Mutations in a minibinder against the TnpV protein

The target is the TnpV protein from Pseudomonadaceae.

Target sequence: MSLNSEMHEVYLSMPMEAGLMPELKGLPFWARMTHEIMMAEDPAKITVLAKAGKLERFLKQKQEALSVQARKMEREWRKLNPLEADADYLRRSIWMNHGKQAVREQLISELAKSFKTPTEH

Starting binder sequence: SLPPAQPRLARRVRRQVFRILVRHFPAHRDEIRRRIDAIRDFSEANQLPALQVYFLLEELADKAAAEFGQ

Structure prediction before any mutation:
């Protein structure tokens, strides 16, 4: 096994919290999710961004963009999946959570695809 | 309060990388140890998280391959 492959295996064996620098503690959901997905799909990019001092900015920018996109997609989901007019509070809560979960699953899939390098030719 | 488990994780990663590098460059064992110890000293002085310690070790491995791989 090559040196680079062995080093990469060390990286992949590290627990998820190993990448939490002090300034990254307490990051909101999409920033943490982006970091977790990058560790799985494109760990070299974390190294590049960290060496350049740009990792925190990148994750915060993703948090803002994905939060805006998620709220937009949740509004659209509610239009496509309307709640019945006589729903009580419990049914409304379940409905809202279904929409949030559906949007999260879709955005996580899209985010993971965005870190995979397109196949050349 | 103390960061949980990160010093032990960083030590494990340094040990793993030491074993890998000595396997690839056994004639340079003493120099590899000196460089890894320098990374330990720097990272502990700056309280770096274990992933940052890994990035420093990765850079060390790249340099070792270029210098010792002849």
């Amino acid at each position: 096994m090559s040196l680079n492959s062995e080093m990469h295996e060390v990286y992949l064996s590290m627990p998820m919290e190993a990448g939490l620098m002090p300034e990254l503690k307490g990051l909101p959901f999409w920033a943490r999710m982006t970091h977790e997905i990058m560790m799985a799909e494109d760990p070299a990019k974390i190294t590049v961004l960290a060496k350049a001092g740009k990792l925190e900015r990148f994750l915060k920018q993703k948090q803002e963009a994905l939060s805006v996109q998620a709220r937009k997609m949740e509004r659209e989901w509610r239009k496509l999946n309307p709640l019945e007019a006589d729903a009580d509070y419990l049914r409304r809560s379940i409905w809202m959570n279904h929409g949030k979960q559906a949007v999260r699953e879709q955005l996580i899939s899209e985010l993971a695809k965005s870190f995979k390098t397109p196949t050349e030719h | 309060s103390l960061p949980p488990a990160q010093p032990r994780l960083a030590r494990r990663v340094r040990r793993q990388v030491f074993r890998i590098l000595v396997r690839h460059f056994p004639a340079h064992r003493d120099e590899i140890r000196r460089r890894i110890d320098a990374i330990r000293d720097f990272s502990e002085a700056n309280q770096l998280p274990a992933l940052q310690v890994y990035f420093l070790l990765e850079e060390l491995a790249d340099k070792a391959a270029a210098e010792f791989g002849q």

Nothing here is measured: all structures and effects on binding are computational predictions.

1. For the H24M+F55N mutant, we expect weaker binding than for the starting design, which remains the current lead. In the lead, binder H24 on helix 1 rests against target S2 and L3 and hydrogen-bonds to target E6, while binder F55 on helix 3 lies against target Y11. The mutant cannot be placed reliably on the target. Methionine cannot reproduce the hydrogen bond and asparagine offers little nonpolar surface, so either mutation could be responsible.

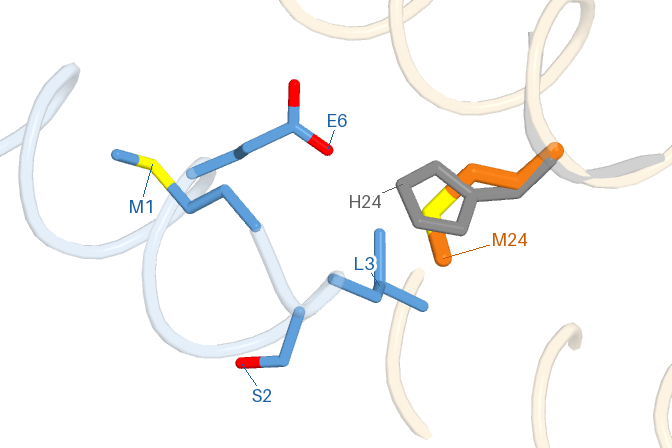
H24M near target M1, S2, L3 and E6, overlaid on the earlier pose, with the old side chain gray, the new one orange and target residues blue. These views use one predicted model apiece and draw its polar contacts as dashes; only those that persist from model to model count as bonds in the text.

2. Introducing F55L+A61S into the binder greatly increases its predicted affinity, and this mutant becomes the current lead. The binder shifts on the target, and position 55 exchanges target Y11 for F29, R32, M33 and E36. Binder S61 touches target M7, as the alanine does. Binder V13, E31 and R35 gain contacts with target V10, I94 and N97, respectively, while binder L51 loses a backbone hydrogen bond to target A18. The broader interface, now including helix 2, probably explains the gain, although neither mutation can be credited alone.

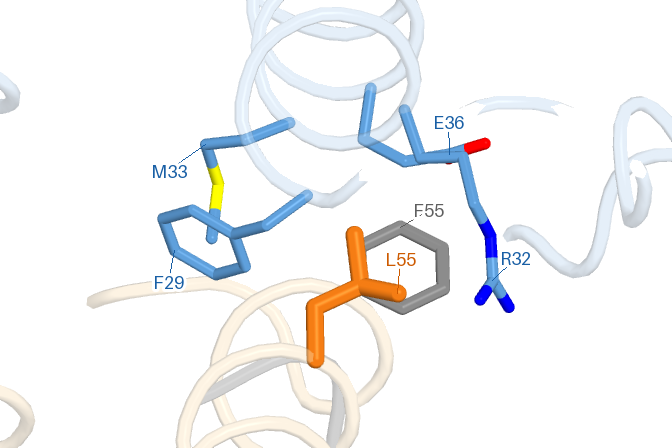
F55L among target F29, R32, M33 and E36, with the earlier binder overlaid on the mutant's pose.

3. Under R34K+D62Y, the computed affinity moves sharply downward, and the current lead is kept. In the lead, binder R34 only grazes target I94, and binder D62 is similarly marginal at target N4. The mutant has no dependable bound arrangement, and these faint contacts do not explain so large a loss.

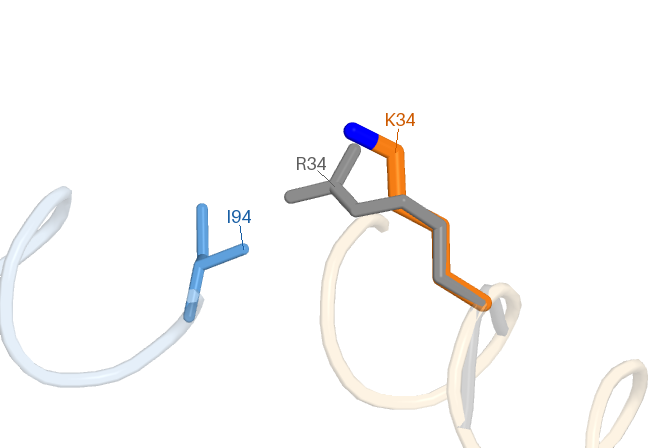
R34K beside target I94, overlaid on the earlier pose.

4. H24W+Y54M makes predicted binding much weaker, and neither mutation is retained. Binder W24 preserves the histidine's contacts with target S2 and L3 and its hydrogen bond to E6. On helix 3, binder M54 still meets target V10, Y11 and M14, but loses the tyrosine's packing against M7 and its hydrogen bond to that residue's backbone. Binder L51 also parts from target E36. The contacts point to the missing tyrosine ring and hydroxyl as the likelier cause, without clearing the bulkier tryptophan.

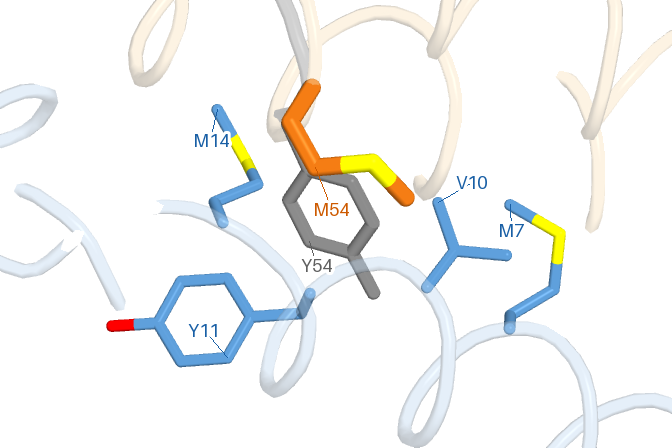
Y54M with target M7, V10, Y11 and M14, the earlier binder overlaid on the mutant's pose.

5. The L57R mutant shows far poorer predicted binding and is set aside. Binder L57, on helix 3, makes only glancing contact with target M7, and the arginine version yields no trustworthy complex. Little direct contact is at stake, so the cost may come from putting a long, charged side chain where leucine supports the binder's fold or borders a nonpolar part of the target.

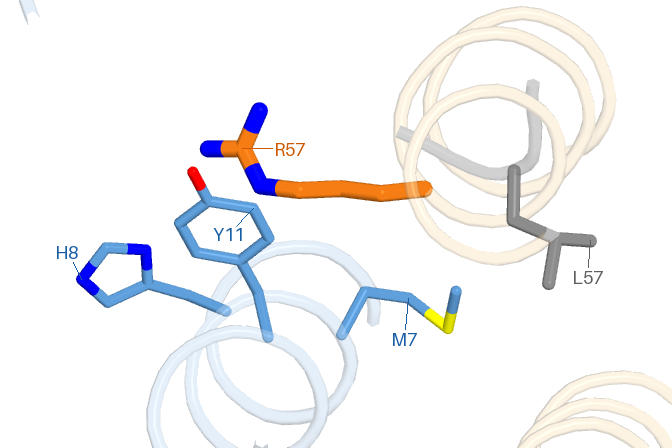
L57R near target M7, H8 and Y11.

6. For the K63E mutant, we expect binding to be much stronger than the current lead's, and it takes over as lead. Binder K63, on helix 3, has no persistent partner on the target. Glutamate in its place forms a salt bridge with target R104 and a hydrogen bond to target N97. This single mutation accounts for the gain, plausibly because it replaces a positive charge near the target's arginine with a complementary negative one.

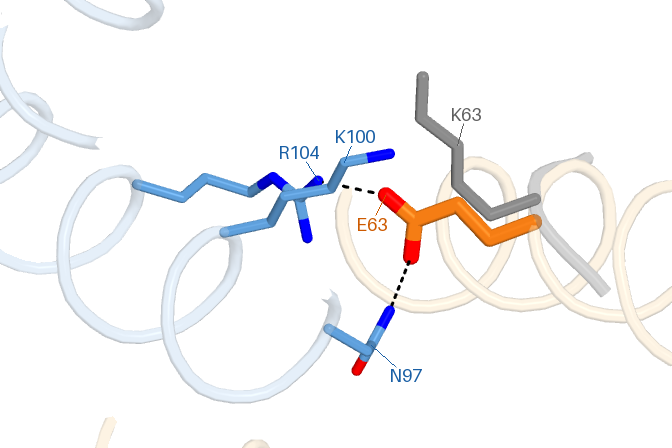
K63E with target N97, K100 and R104.

7. Introducing E59V+F68E greatly decreases the modelled affinity, so the current lead stands. Binder E59 lies against target F29, whereas V59 only brushes target Q101. Binder position 68 trades a faint contact with target L90 for a hydrogen bond to target N4. The binder moves, bringing its F25, H28 and R35 to target L90, I94 and Q101, but separating its V13, V17 and L51 from target V10, M7 and Y11. The new contacts apparently cannot repay the loss of this hydrophobic packing.

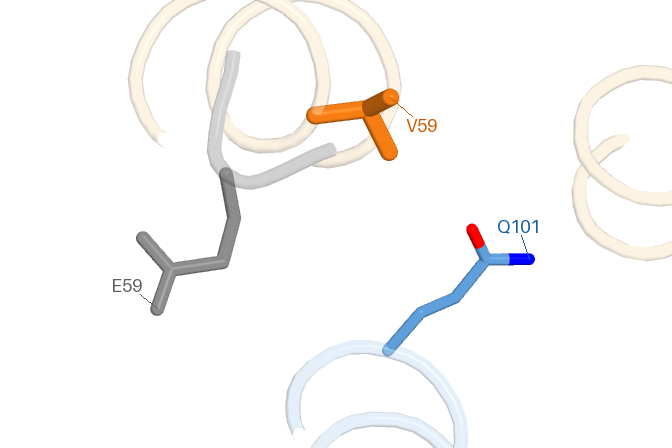
E59V beside target Q101, with the earlier binder overlaid on the mutant's pose.

8. Under R12I+L21M, the predicted affinity moves upward, and both helix 1 mutations pass into the current lead. Binder R12 hydrogen-bonds to the backbone of target S13 and binder L21 touches target L3, yet neither replacement keeps a lasting target contact. Elsewhere, binder R35 gains a hydrogen bond to target S93, binder E31 loses its packing against target I94, and binder E63 loses its hydrogen bond to target N97. The new R35 bond may help, but the contacts do not clearly explain the improvement.

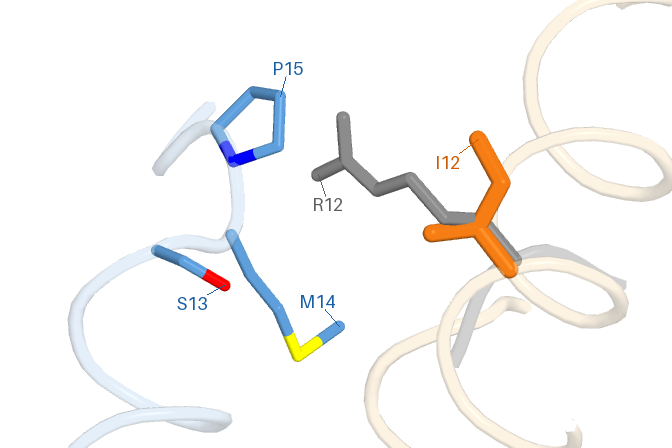
R12I near target S13, M14 and P15.

9. R35Q makes computed binding far weaker and is not carried forward. From helix 2, binder R35 hydrogen-bonds to target S93, lies along target N97 and bonds through its own backbone to target Q101. With glutamine, no convincing bound position emerges. Glutamine can form hydrogen bonds too, so the result suggests that this polar face of the target calls for arginine's reach or its charged guanidinium group.

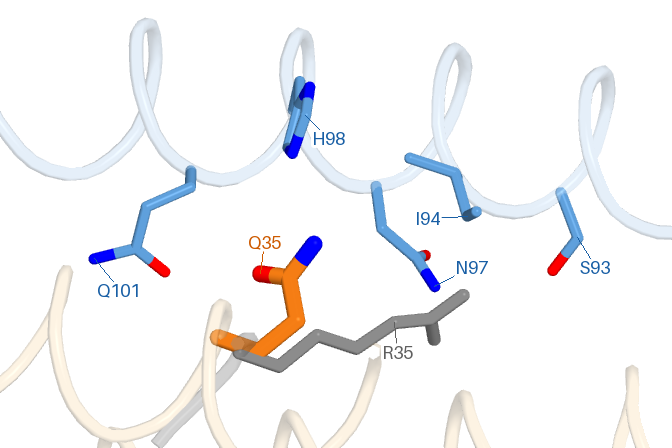
R35Q with target S93, I94, N97, H98 and Q101.

10. The L55F+E63Q mutant shows much poorer predicted binding, leaving the current lead in place. Binder L55 nestles among target F29, R32, M33 and E36, but in the mutant's altered pose F55 merely skims target N97 and R104. Binder position 63 gives up its salt bridge with target R104 for hydrogen bonds and packing around target Y89, R92 and S93. Binder R35 and A38 reach target Y89 and binder F42 meets target I94, while R35 leaves target S93 and N97 and binder V13 leaves target V10. Either the larger ring or the lost charge could drive the rearrangement.

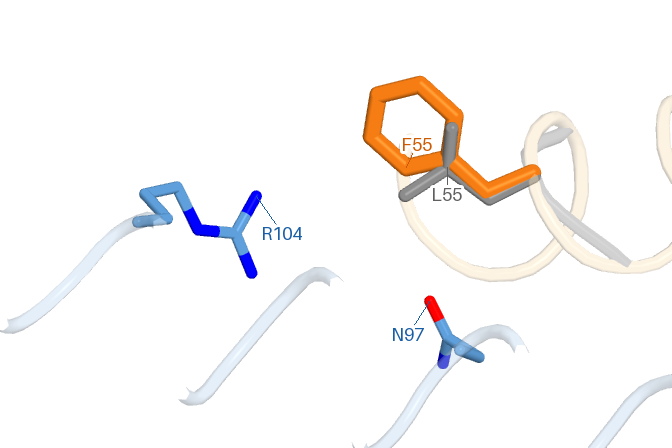
L55F near target N97 and R104, with the earlier binder overlaid on the mutant's pose.

11. For the I39L+F42N mutant, we expect far weaker binding than for the current lead, which is kept. On helix 2, binder I39 scarcely reaches target Q101, whereas binder F42 presses against target E105 and I108. The mutant's placement is uncertain. Replacing an aromatic ring with a small polar amide next to the target's isoleucine seems the more costly change, though it is not tested alone.

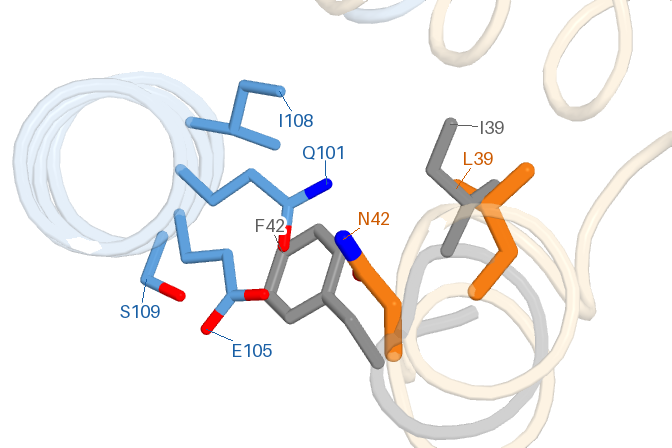
I39L+F42N with target Q101, E105, I108 and S109, overlaid on the earlier pose.

12. Introducing I20N+E59F sharply decreases the predicted affinity, and the pair is dropped. In the current lead, binder I20 sits against target E6 and binder E59 against target F29; the mutant gives no reliable complex for comparison. Asparagine may weaken both the packing and the helix at position 20. A phenylalanine near target F29 might seem attractive, but any benefit it brings fails to rescue this pair.

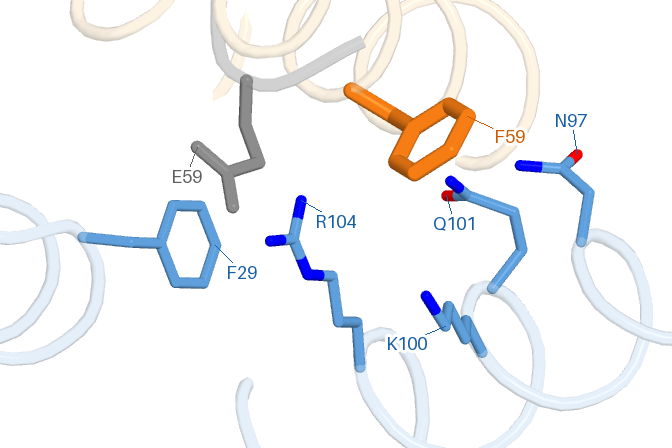
E59F with target F29, N97, K100, Q101 and R104.

13. Under Q52R, the modelled affinity moves downward, and the current lead keeps its glutamine. Binder Q52, on helix 3, contacts target M33. Arginine retains that contact and adds packing and a salt bridge with target E36, but neighboring binder L51 loses its hold on target M14. A salt bridge must repay the cost of stripping water from its charges, and this one appears to be worth less than the lost hydrophobic contact.

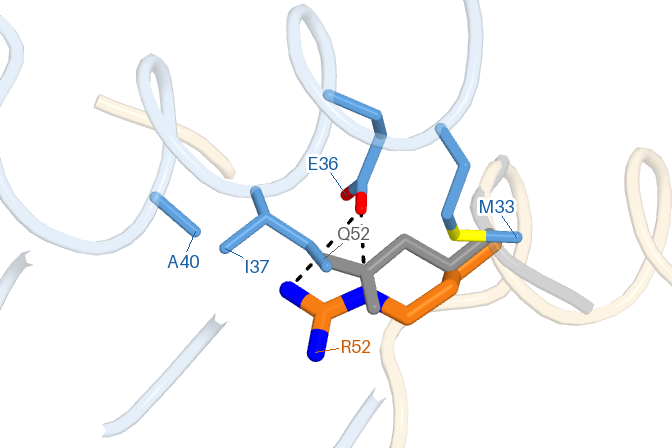
Q52R among target M33, E36, I37 and A40.

14. E31G+I39M makes predicted binding much weaker, and neither mutation is adopted. Both positions are peripheral in the current lead, with binder E31 brushing target I94 and N97 and binder I39 brushing target Q101. These contacts do not account for the loss, and the mutant has no well-defined pose. One possibility is that glycine loosens helix 2, which carries binder R35.

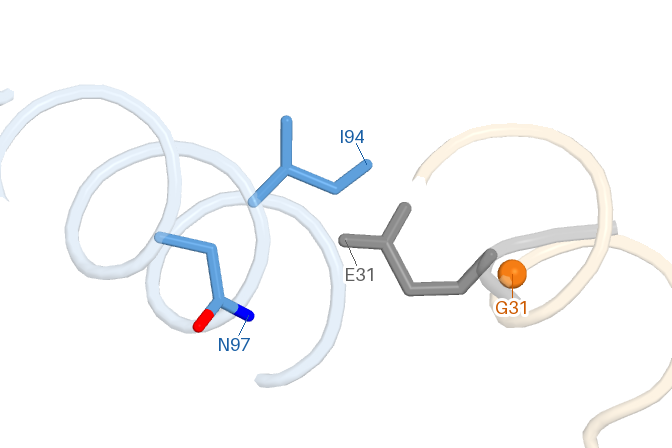
E31G near target I94 and N97.

15. The L55F+L60V mutant shows far poorer computed binding and is discarded. Binder L55 fits against target F29, R32, M33 and E36, while binder L60 hardly meets target N97. No credible docking is found for the mutant. Together with mutants 2 and 10, this suggests that the site suits leucine better than a bulkier, rigid phenylalanine, although each comparison includes a second mutation.

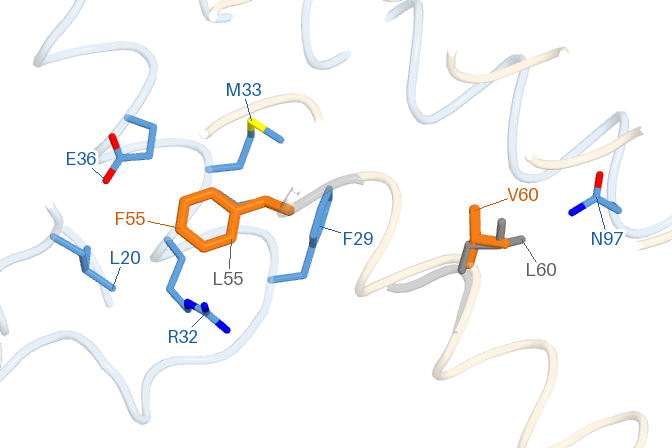
L55F+L60V with target L20, F29, R32, M33, E36 and N97, overlaid on the earlier pose.

16. For the R35L mutant, we expect binding to be much weaker than the current lead's, so arginine stays. Leucine has no side-chain donor to replace the hydrogen bond from binder R35 to target S93, and less length to lay along target N97. The mutant's bound position is unresolved. As with glutamine, a shorter, neutral residue seems unable to do the arginine's work.

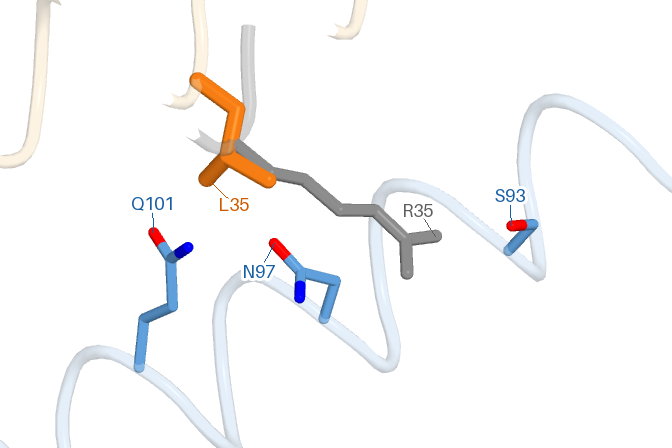
R35L with target S93, N97 and Q101, overlaid on the earlier pose.

17. Introducing V17E+R35M greatly lowers the predicted affinity, and the current lead is unchanged. In the lead, binder V17 makes a nonpolar contact with target M7, and binder R35 engages target S93, N97 and Q101. The mutant cannot be positioned with confidence. A carboxylate beside the target's methionine is probably unfavorable, but the other substitutions at position 35 suggest that losing arginine could suffice.

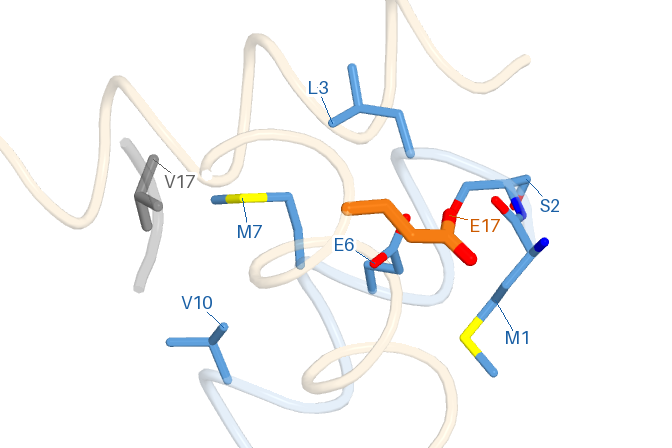
V17E with target M1, S2, L3, E6, M7 and V10, overlaid on the earlier pose.

18. Under I20H+E59M, the computed affinity falls steeply, and the mutant is not kept. The mutations replace the binder side chains that lie against target E6 and F29, respectively, and leave no dependable model of the complex. Mutant 12 alters the same positions with a similar result, suggesting that the isoleucine's shape, the glutamate's charge or both matter.

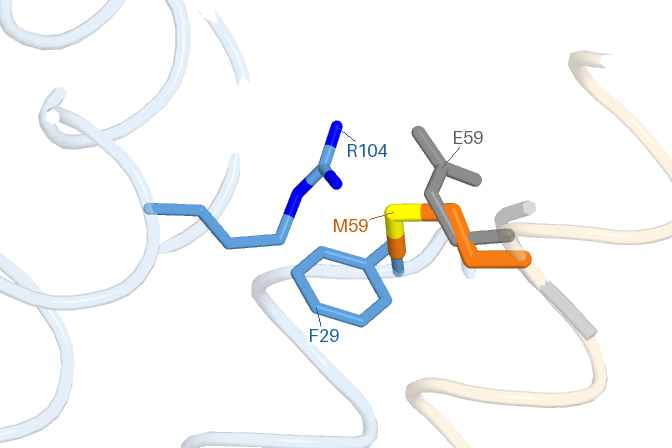
E59M near target F29 and R104, overlaid on the earlier pose.

The best design overall is mutant 8, which carries R12I+L21M+F55L+A61S+K63E. It is predicted to bind far more strongly than the starting design, and its interface is modelled with confidence.

Final binder sequence: SLPPAQPRLARIVRRQVFRIMVRHFPAHRDEIRRRIDAIRDFSEANQLPALQVYLLLEELSDEAAAEFGQ

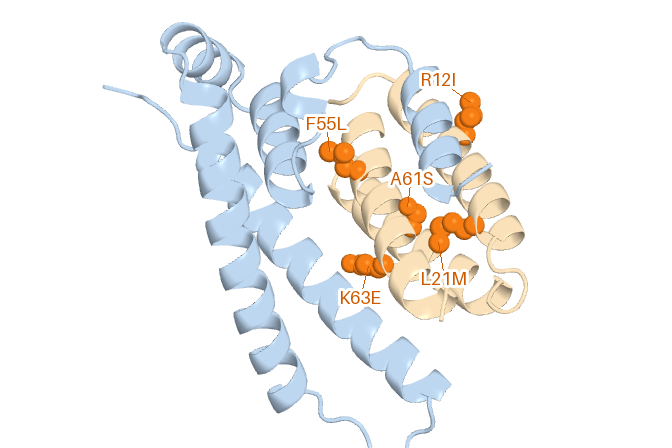
The whole final complex, with the target pale blue, the binder pale orange and the side chains that differ from the start as orange spheres.

The predictions favor a binder that covers the target's N-terminal stretch, from L3 to P15, with largely nonpolar side chains. Binder L9, V13, V17, I20, F25, L51 and Y54 supply these, joined by the small S61. Binder Y54 also hydrogen-bonds to the backbone of target M7, and binder R23 and H24 give target E6 polar partners. At the patch formed by target F29, R32, M33 and E36, the favored arrangement has leucine at binder position 55, flanked by Q52, L56 and E59, with binder E58 pairing with target R32.

Along the target helix from S93 to I108, the predictions favor arginine at binder position 35 and glutamate at 63, opposite target R104; single mutations support both choices. Binder R34 adds hydrogen bonds to target N97 and H98, binder E67 bonds to target S93, and binder F42 lays its ring against target E105 and I108.

The predictions disfavor shorter, neutral residues at binder position 35 and arginine at 52 or 57. Less directly, paired mutations argue against phenylalanine at 55 and against replacing binder V17, I20, F42, Y54 or E59. They favor preserving the hydrophobic packing around target M7, V10, Y11 and M14 over trading it for new polar contacts.